How does a binder get a grip on a surface that mixes small alanines and larger hydrocarbon side chains with polar glutamines and charged arginines? Covering nonpolar groups is generally favorable, but a polar group stripped of water needs a new partner. Here the surface belongs to a winged helix-turn-helix domain-containing protein from Gemmiger, and the binder is a nanobody. All structures and binding effects below are computed, and none is measured.

Target: MLPTQTECPLQYADIELWPDGRTLQHGVPVALSPTERALLAAFILQAGRALSRRQLLAQVWGVAGGLRTRTVDIHVNHLRRKLGPGLRLVTVFGVGYRLEREG

Starting nanobody: QVQLQESGGGLVQPGGSLRLSCAASGDIPSNVFDGWYRQAPGHQRELVAVKNSDGGTMYTESVKGRFTISRDNARKMVYLQMNSLKPEDTAVYYCNAILFDRGSGNGYLYFYWGQGTQVTVSS

Structure prediction before any mutation:
């Protein structure tokens, strides 16, 4: 019996991240890579909190320390492109990125 | 595999307090996000509080200042201290763990939910 593991998505605005791997926006599937899904989940779970590139590397890629890389920026750009302005993912200058809270 | 079990729900008068507990069993990696969600009758499940492994917390606006999420790593426990309870806090409360597992072919995310504990706030 699997009472709730597959029934509740992570949700932000009209975006849904389902445990079975689907990402929907306004009910329409959006193709995200595994890393894009993980990055999006990290932002939704911490909506309203500015997250540094170091924090995101550790949480999503499992990389500790001060590794210099553009991989976070690249994936943020992919999310913005694929999900559009409904994903209110802003750059916080000098800090990193923040997904704005709903409402 | 991770298993979560909630306890501490019940019936309480407005203005009262409850402390919910979530016991986790199994092998729990350090990159877990712990959260509490709630679902009132006729509503979708909503996020209440999140605590990540680096100590950062987030709360939905309606509970800020009243609810506190905490973690006891030695006991593998996550708590939700609920103070100044209101009738609108009535719901089934679920603890949640989200794991980033890069060895999985299923998009690096596993969602684990407890079975829920009822909180009823009535005058």
């Amino acid at each position: 019996m699997l009472p709730t593991q597959t029934e509740c998505p992570l949700q932000y605005a009209d975006i849904e991240l389902w445990p079975d791997g689907r990402t929907l926006q306004h009910g329409v599937p959006v193709a995200l890579s595994p890393t894009e899904r993980a990055l999006l989940a990290a932002f939704i779970l911490q909506a309203g909190r500015a997250l540094s590139r170091r924090q995101l590397l550790a949480q999503v890629w499992g990389v500790a320390g001060g590794l210099r890389t553009r991989t976070v920026d690249i994936h943020v750009n992919h999310l913005r492109r694929k999900l559009g302005p409904g994903l209110r993912l802003v750059t916080v200058f000098g800090v990193g990125y923040r997904l704005e809270r709903e409402g | 595999q991770v298993q979560l079990q909630e306890s501490g729900g019940g019936l309480v008068q407005p203005g009262g307090s409850l402390r919910l507990s979530c016991a986790a069993s199994g092998d729990i990696p350090s990159n877990v996000f712990d959260g509490w969600y709630r679902q009132a009758p006729g509503h979708q499940r909503e996020l209440v509080a999140v605590k990540n492994s680096d100590g950062g917390t987030m709360y939905t606006e309606s509970v800020k200042g009243r609810f506190t999420i905490s973690r006891d790593n030695a006991r593998k426990m996550v708590y939700l201290q609920m103070n100044s309870l209101k009738p609108e806090d009535t719901a089934v409360y679920y603890c949640n763990a989200i794991l980033f597992d890069r060895g999985s072919g299923n998009g690096y995310l596993y969602f684990y939910w407890g079975q829920g504990t009822q909180v009823t706030v009535s005058s």

Numbering runs sequentially along each chain, without an antibody scheme. Residues belong to the binder unless marked as the target's. Each mutant is made from the incumbent, the best design so far, and compared with it.

Q: Does predicted binding survive M58→T intact?

A: Yes, and it improves. In CDR2, methionine only grazes target L45, A47 and R101, whereas threonine rests against target Q46. A short polar side chain may suit that glutamine better than a long, flexible one. T58 is carried forward.

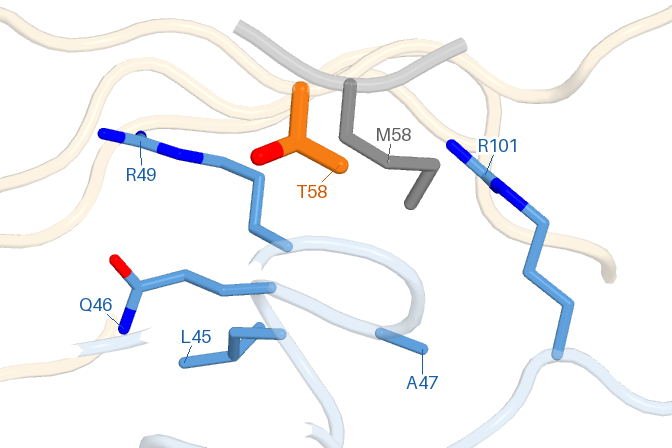
M58→T near target Q46 and R49, with the old side chain gray, the new one orange and target residues blue. In every panel, a dashed line is a polar contact in that particular model; some don't hold up in repeat predictions, and the text doesn't count them.

Q: After R102→P, is the binder expected to attach better than before?

A: No, about as before. This CDR3 arginine hydrogen-bonds to the backbone of target A58 and lies against target W61 and G62. Proline keeps only the last contact, which suggests that the others contribute little on balance. R102 stays.

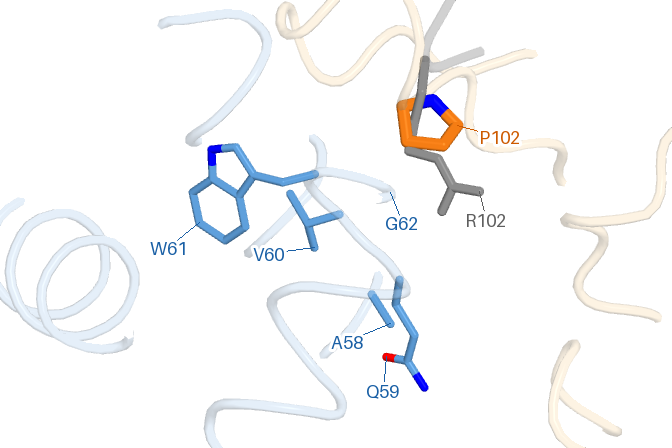
R102→P beside target A58, W61 and G62.

Q: Does the mutant with D54→G and I98→L bind less well than the incumbent?

A: Yes, it is predicted to bind far less well. D54 in CDR2 merely brushes target Q55 and Q59, while I98 in CDR3 sits on target L10 and L45. The mutant cannot be placed reliably on the target, so there are no new contacts to explain the loss, and neither mutation can be blamed alone. Both are discarded.

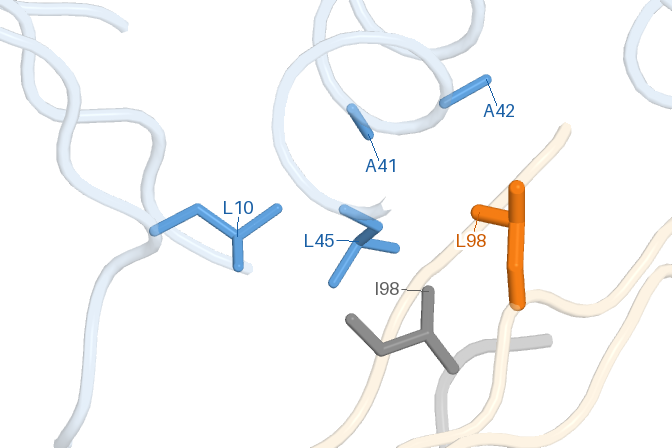
I98→L with target L10, A41, A42 and L45.

Q: Following F100→M, how does the binder compare with the incumbent?

A: Its modelled binding is comparable. The CDR3 phenylalanine covers the target's helical A38, A41, A42 and L45. Methionine retains the alanine contacts, and framework W113 picks up target Q5. A flexible hydrophobic chain can apparently stand in for the ring, but F100 is kept.

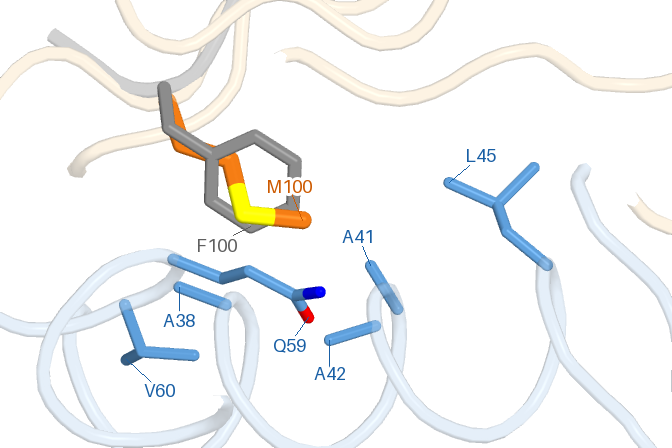
F100→M facing target A38, A41, A42 and L45.

Q: I need a binder at least as good as the incumbent. Does the mutant with N106→D and G107→V clear that bar?

A: Yes, and it is predicted to surpass it by far. In CDR3, the backbone hydrogen bonds to target T35 pass from N106 to V107, while D106 makes its own bond to that threonine and touches target P34. Where glycine made scant contact, valine nestles against target T35, A38, V60 and W61. Elsewhere, R102 gains a bond to the backbone of target V60, and F100 loses target L45. Added nonpolar burial beside well-paired polar groups probably explains the gain, though neither mutation is tested alone. Both enter the incumbent.

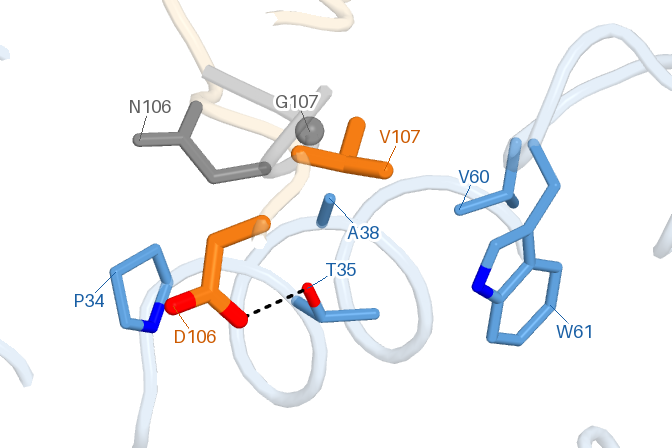
N106→D and G107→V among target P34, T35, A38, V60 and W61.

Q: What do T57→A and F111→L together do to affinity?

A: They leave predicted affinity about unchanged. In CDR2, position 57 loses its backbone hydrogen bond to target R49. In CDR3, leucine keeps the ring's contacts with target L10 and P19 but misses target L17, and F100 gains target Q59. A smaller hydrophobe seems adequate at 111. Neither mutation is adopted.

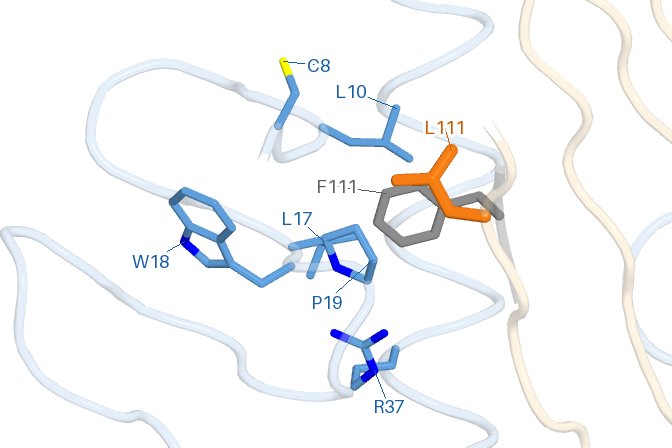
F111→L near target L10, L17 and P19.

Q: Does binding come through F100→S and F111→Y intact?

A: No, computed binding weakens greatly. F100 lies on target A38, A42 and V60, but serine finds no lasting contact. Tyrosine at 111 keeps target P19 while losing target L10 and L17. L109 also leaves target A41, although F33 gains target A42. Lost hydrophobic packing is the likely cause, with each mutation's share unknown. The incumbent stands.

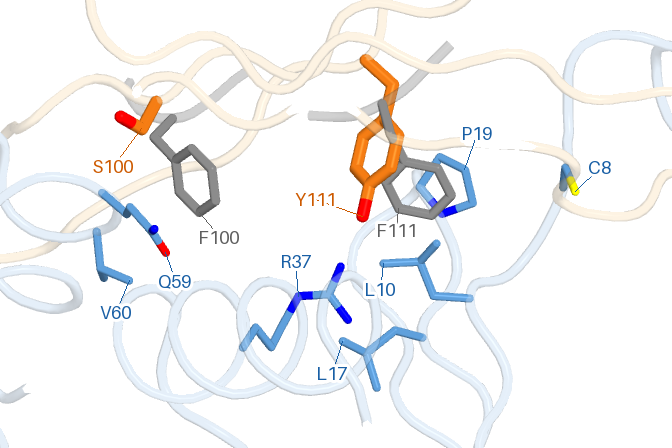
F100→S and F111→Y with target L10, L17, P19 and V60.

Q: Could you say whether the binder attaches better after V50→E and R102→K?

A: No, it is expected to attach far less well. V50 in CDR2 touches target L45, and R102 bonds to the backbone of target Q59 and V60. No dependable bound arrangement emerges for the mutant. Since position 102 has tolerated proline, a charge forced against leucine is the stronger suspect, but this is an inference. Both mutations are dropped.

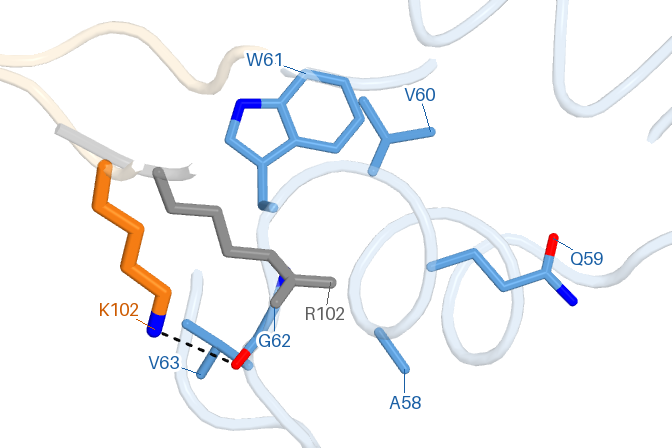
R102→K beside target Q59, V60, W61 and G62.

Q: Does the V107→L mutant bind less well than the incumbent?

A: Yes, much less well in the prediction. Leucine still reaches target A38 and V60, but loses valine's packing against target T35 and W61 and its backbone bonds to that threonine. D106, Y108 and L109 also lose their links to target T35, P34 and A41, respectively, while F100 gains that alanine. The longer side chain seems to push the loop out of position. V107 stays.

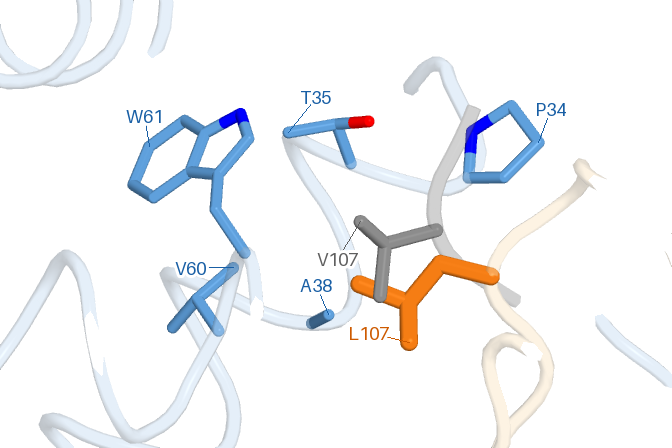
V107→L among target T35, A38, V60 and W61.

Q: Following T58→S and F111→W, how does binding compare with the incumbent's?

A: It is predicted to be comparable. Serine only skims target Q46 and R49, where threonine sat closely. Tryptophan keeps the phenylalanine's partners and adds target W18. Meanwhile, framework L47 gains target L45 and V107 loses target W61. The mutations may offset each other, or each may matter little. Neither is kept.

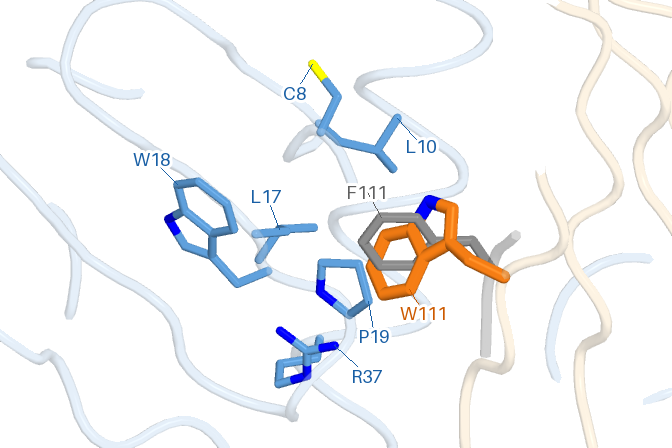
F111→W near target L10, L17, W18 and P19.

Q: I want to at least match the incumbent. Does the mutant with Y59→F and D106→P manage that?

A: No, its modelled binding falls short. In CDR2, position 59 goes from a glancing contact with target R101 to a backbone hydrogen bond. P106 still meets target P34, but both it and V107 lose the hydrogen bonds to target T35. F100 trades target V60 for target A41 and L45. Proline, rigid and without a polar side chain, plausibly disturbs the loop, though its effect is not isolated. Both mutations are set aside.

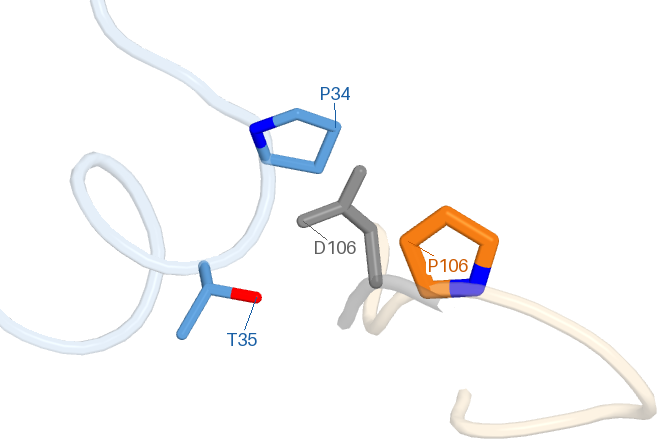
D106→P beside target P34 and T35.

Q: What does T57→A alone do to affinity?

A: It leaves computed affinity essentially unchanged. The backbone hydrogen bond to target R49 gives way to a faint touch, so that bond appears dispensable. T57 remains.

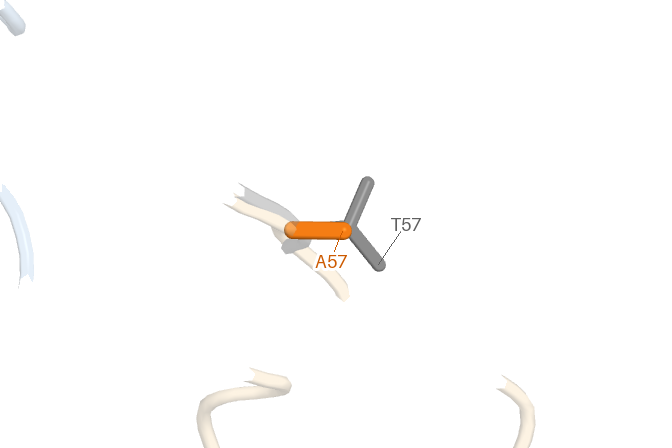
T57→A, with no target residue near enough to draw.

Q: Does binding survive F100→S and Y108→E intact?

A: No, it is predicted to weaken sharply. Serine again gives up target A38, A42 and V60. In the same loop, glutamate hardly reaches target P34, on which tyrosine rested, and V107 loses its backbone-to-backbone bond with target T35. Both mutants with S100 fare badly, suggesting a need for nonpolar bulk there, although each carries a second mutation. The incumbent is unchanged.

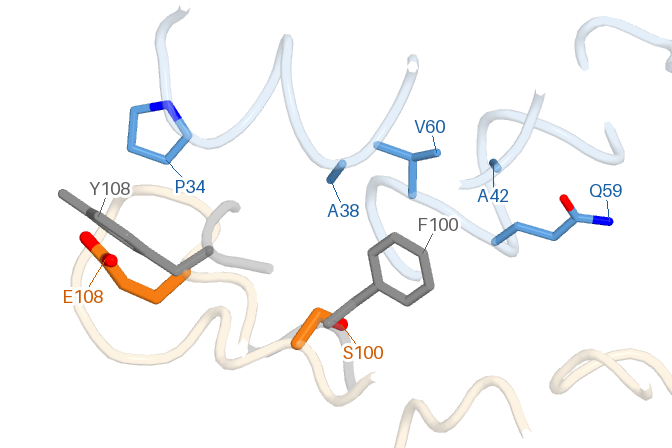
F100→S and Y108→E with target P34, A38, A42 and V60.

Q: After R102→W, is the binder predicted to attach better than before?

A: No, about as before. Tryptophan loses arginine's bond to the backbone of target Q59, but keeps the one to target V60 and lies along target V60, W61 and G62. Positive charge seems unnecessary here. R102 is retained.

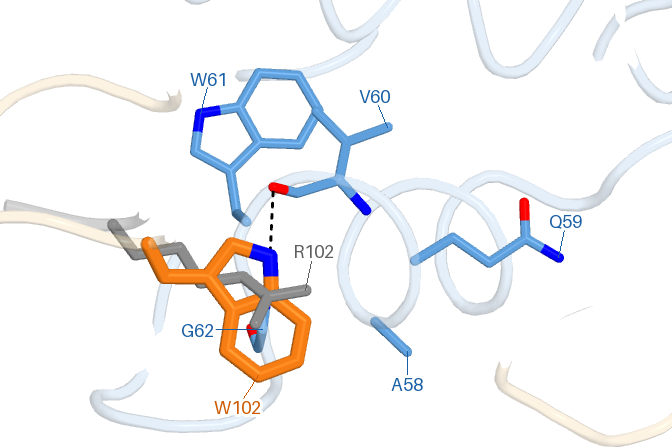
R102→W alongside target Q59, V60, W61 and G62.

Q: Does the V107→P mutant bind less well than the incumbent?

A: Yes, its expected binding is weaker. Proline touches target T35 and A38 but no longer target V60 or W61. The hydrogen bonds from positions 106 and 107 to target T35 vanish, though N31 in CDR1 gains one to the backbone of target Q59. Proline has no backbone NH to donate, which may compound the lost packing. V107 stays.

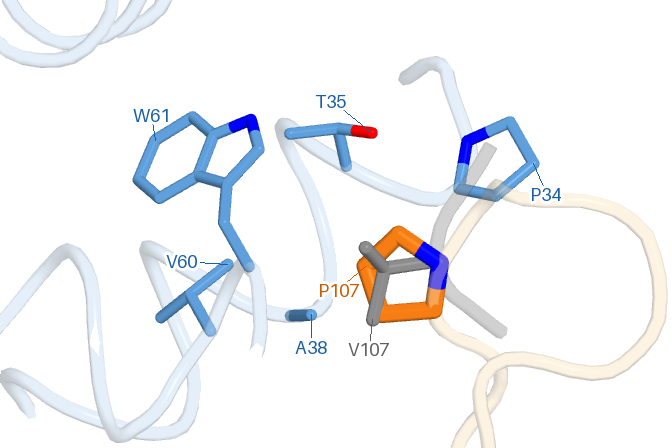
V107→P among target T35, A38, V60 and W61.

Q: Following I98→V, how does the binder compare with the incumbent?

A: It is predicted to bind better. Valine, one carbon smaller, keeps target L45 and releases target L10. Framework W113 now contacts target L10, and L47 reaches target L45. Trimming the side chain may let these framework residues settle closer. V98 is carried forward.

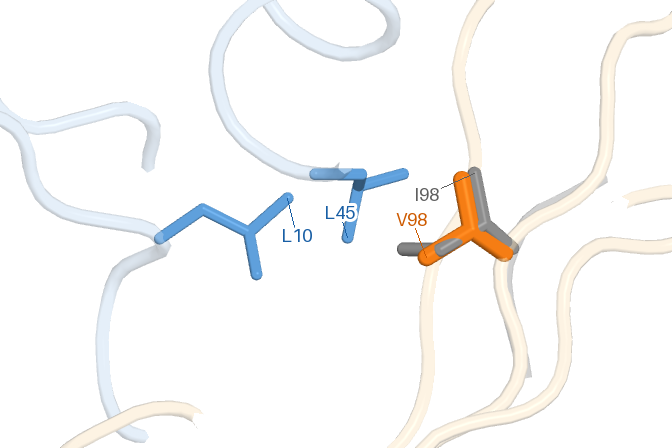
I98→V with target L10 and L45.

The best design overall combines M58→T, I98→V, N106→D and G107→V. It is predicted to bind far better than the starting nanobody, with a confidently modelled interface.

Final nanobody: QVQLQESGGGLVQPGGSLRLSCAASGDIPSNVFDGWYRQAPGHQRELVAVKNSDGGTTYTESVKGRFTISRDNARKMVYLQMNSLKPEDTAVYYCNAVLFDRGSGDVYLYFYWGQGTQVTVSS

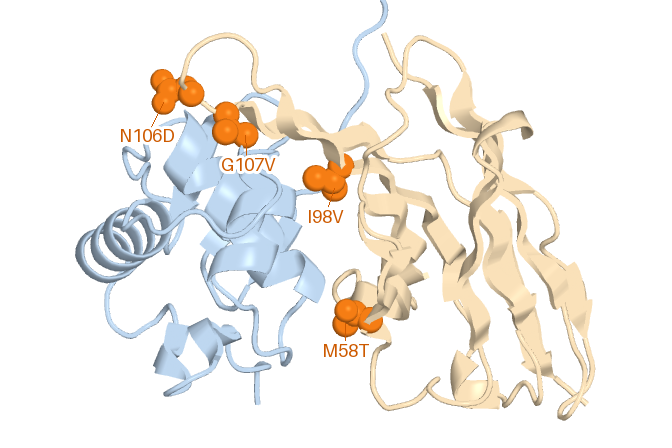
The final complex, with the target pale blue, the binder pale orange and the mutated side chains as orange spheres.

The predictions favor a largely hydrophobic CDR3, anchored to target T35 by hydrogen bonds from D106 and the backbone of V107. Valine suits 107 better than either longer leucine or proline. Position 100 appears to want a sizeable nonpolar group, phenylalanine or methionine, over the target's alanines. Position 111 accepts phenylalanine near target L10 and P19, as well as leucine or tryptophan in double mutants. Compact valine is preferred at 98, joining F33, L47 and V50 around target L45, and threonine suits 58 beside target Q46 and R49. Positions 57 and 102 look more forgiving.

The predictions argue against disturbing the hydrogen bonds to target T35. Less firmly, since the evidence comes from paired mutations, they also discourage proline at 106, the combination of G54 and L98, and more polar or charged replacements at 50, 100, 108 and 111.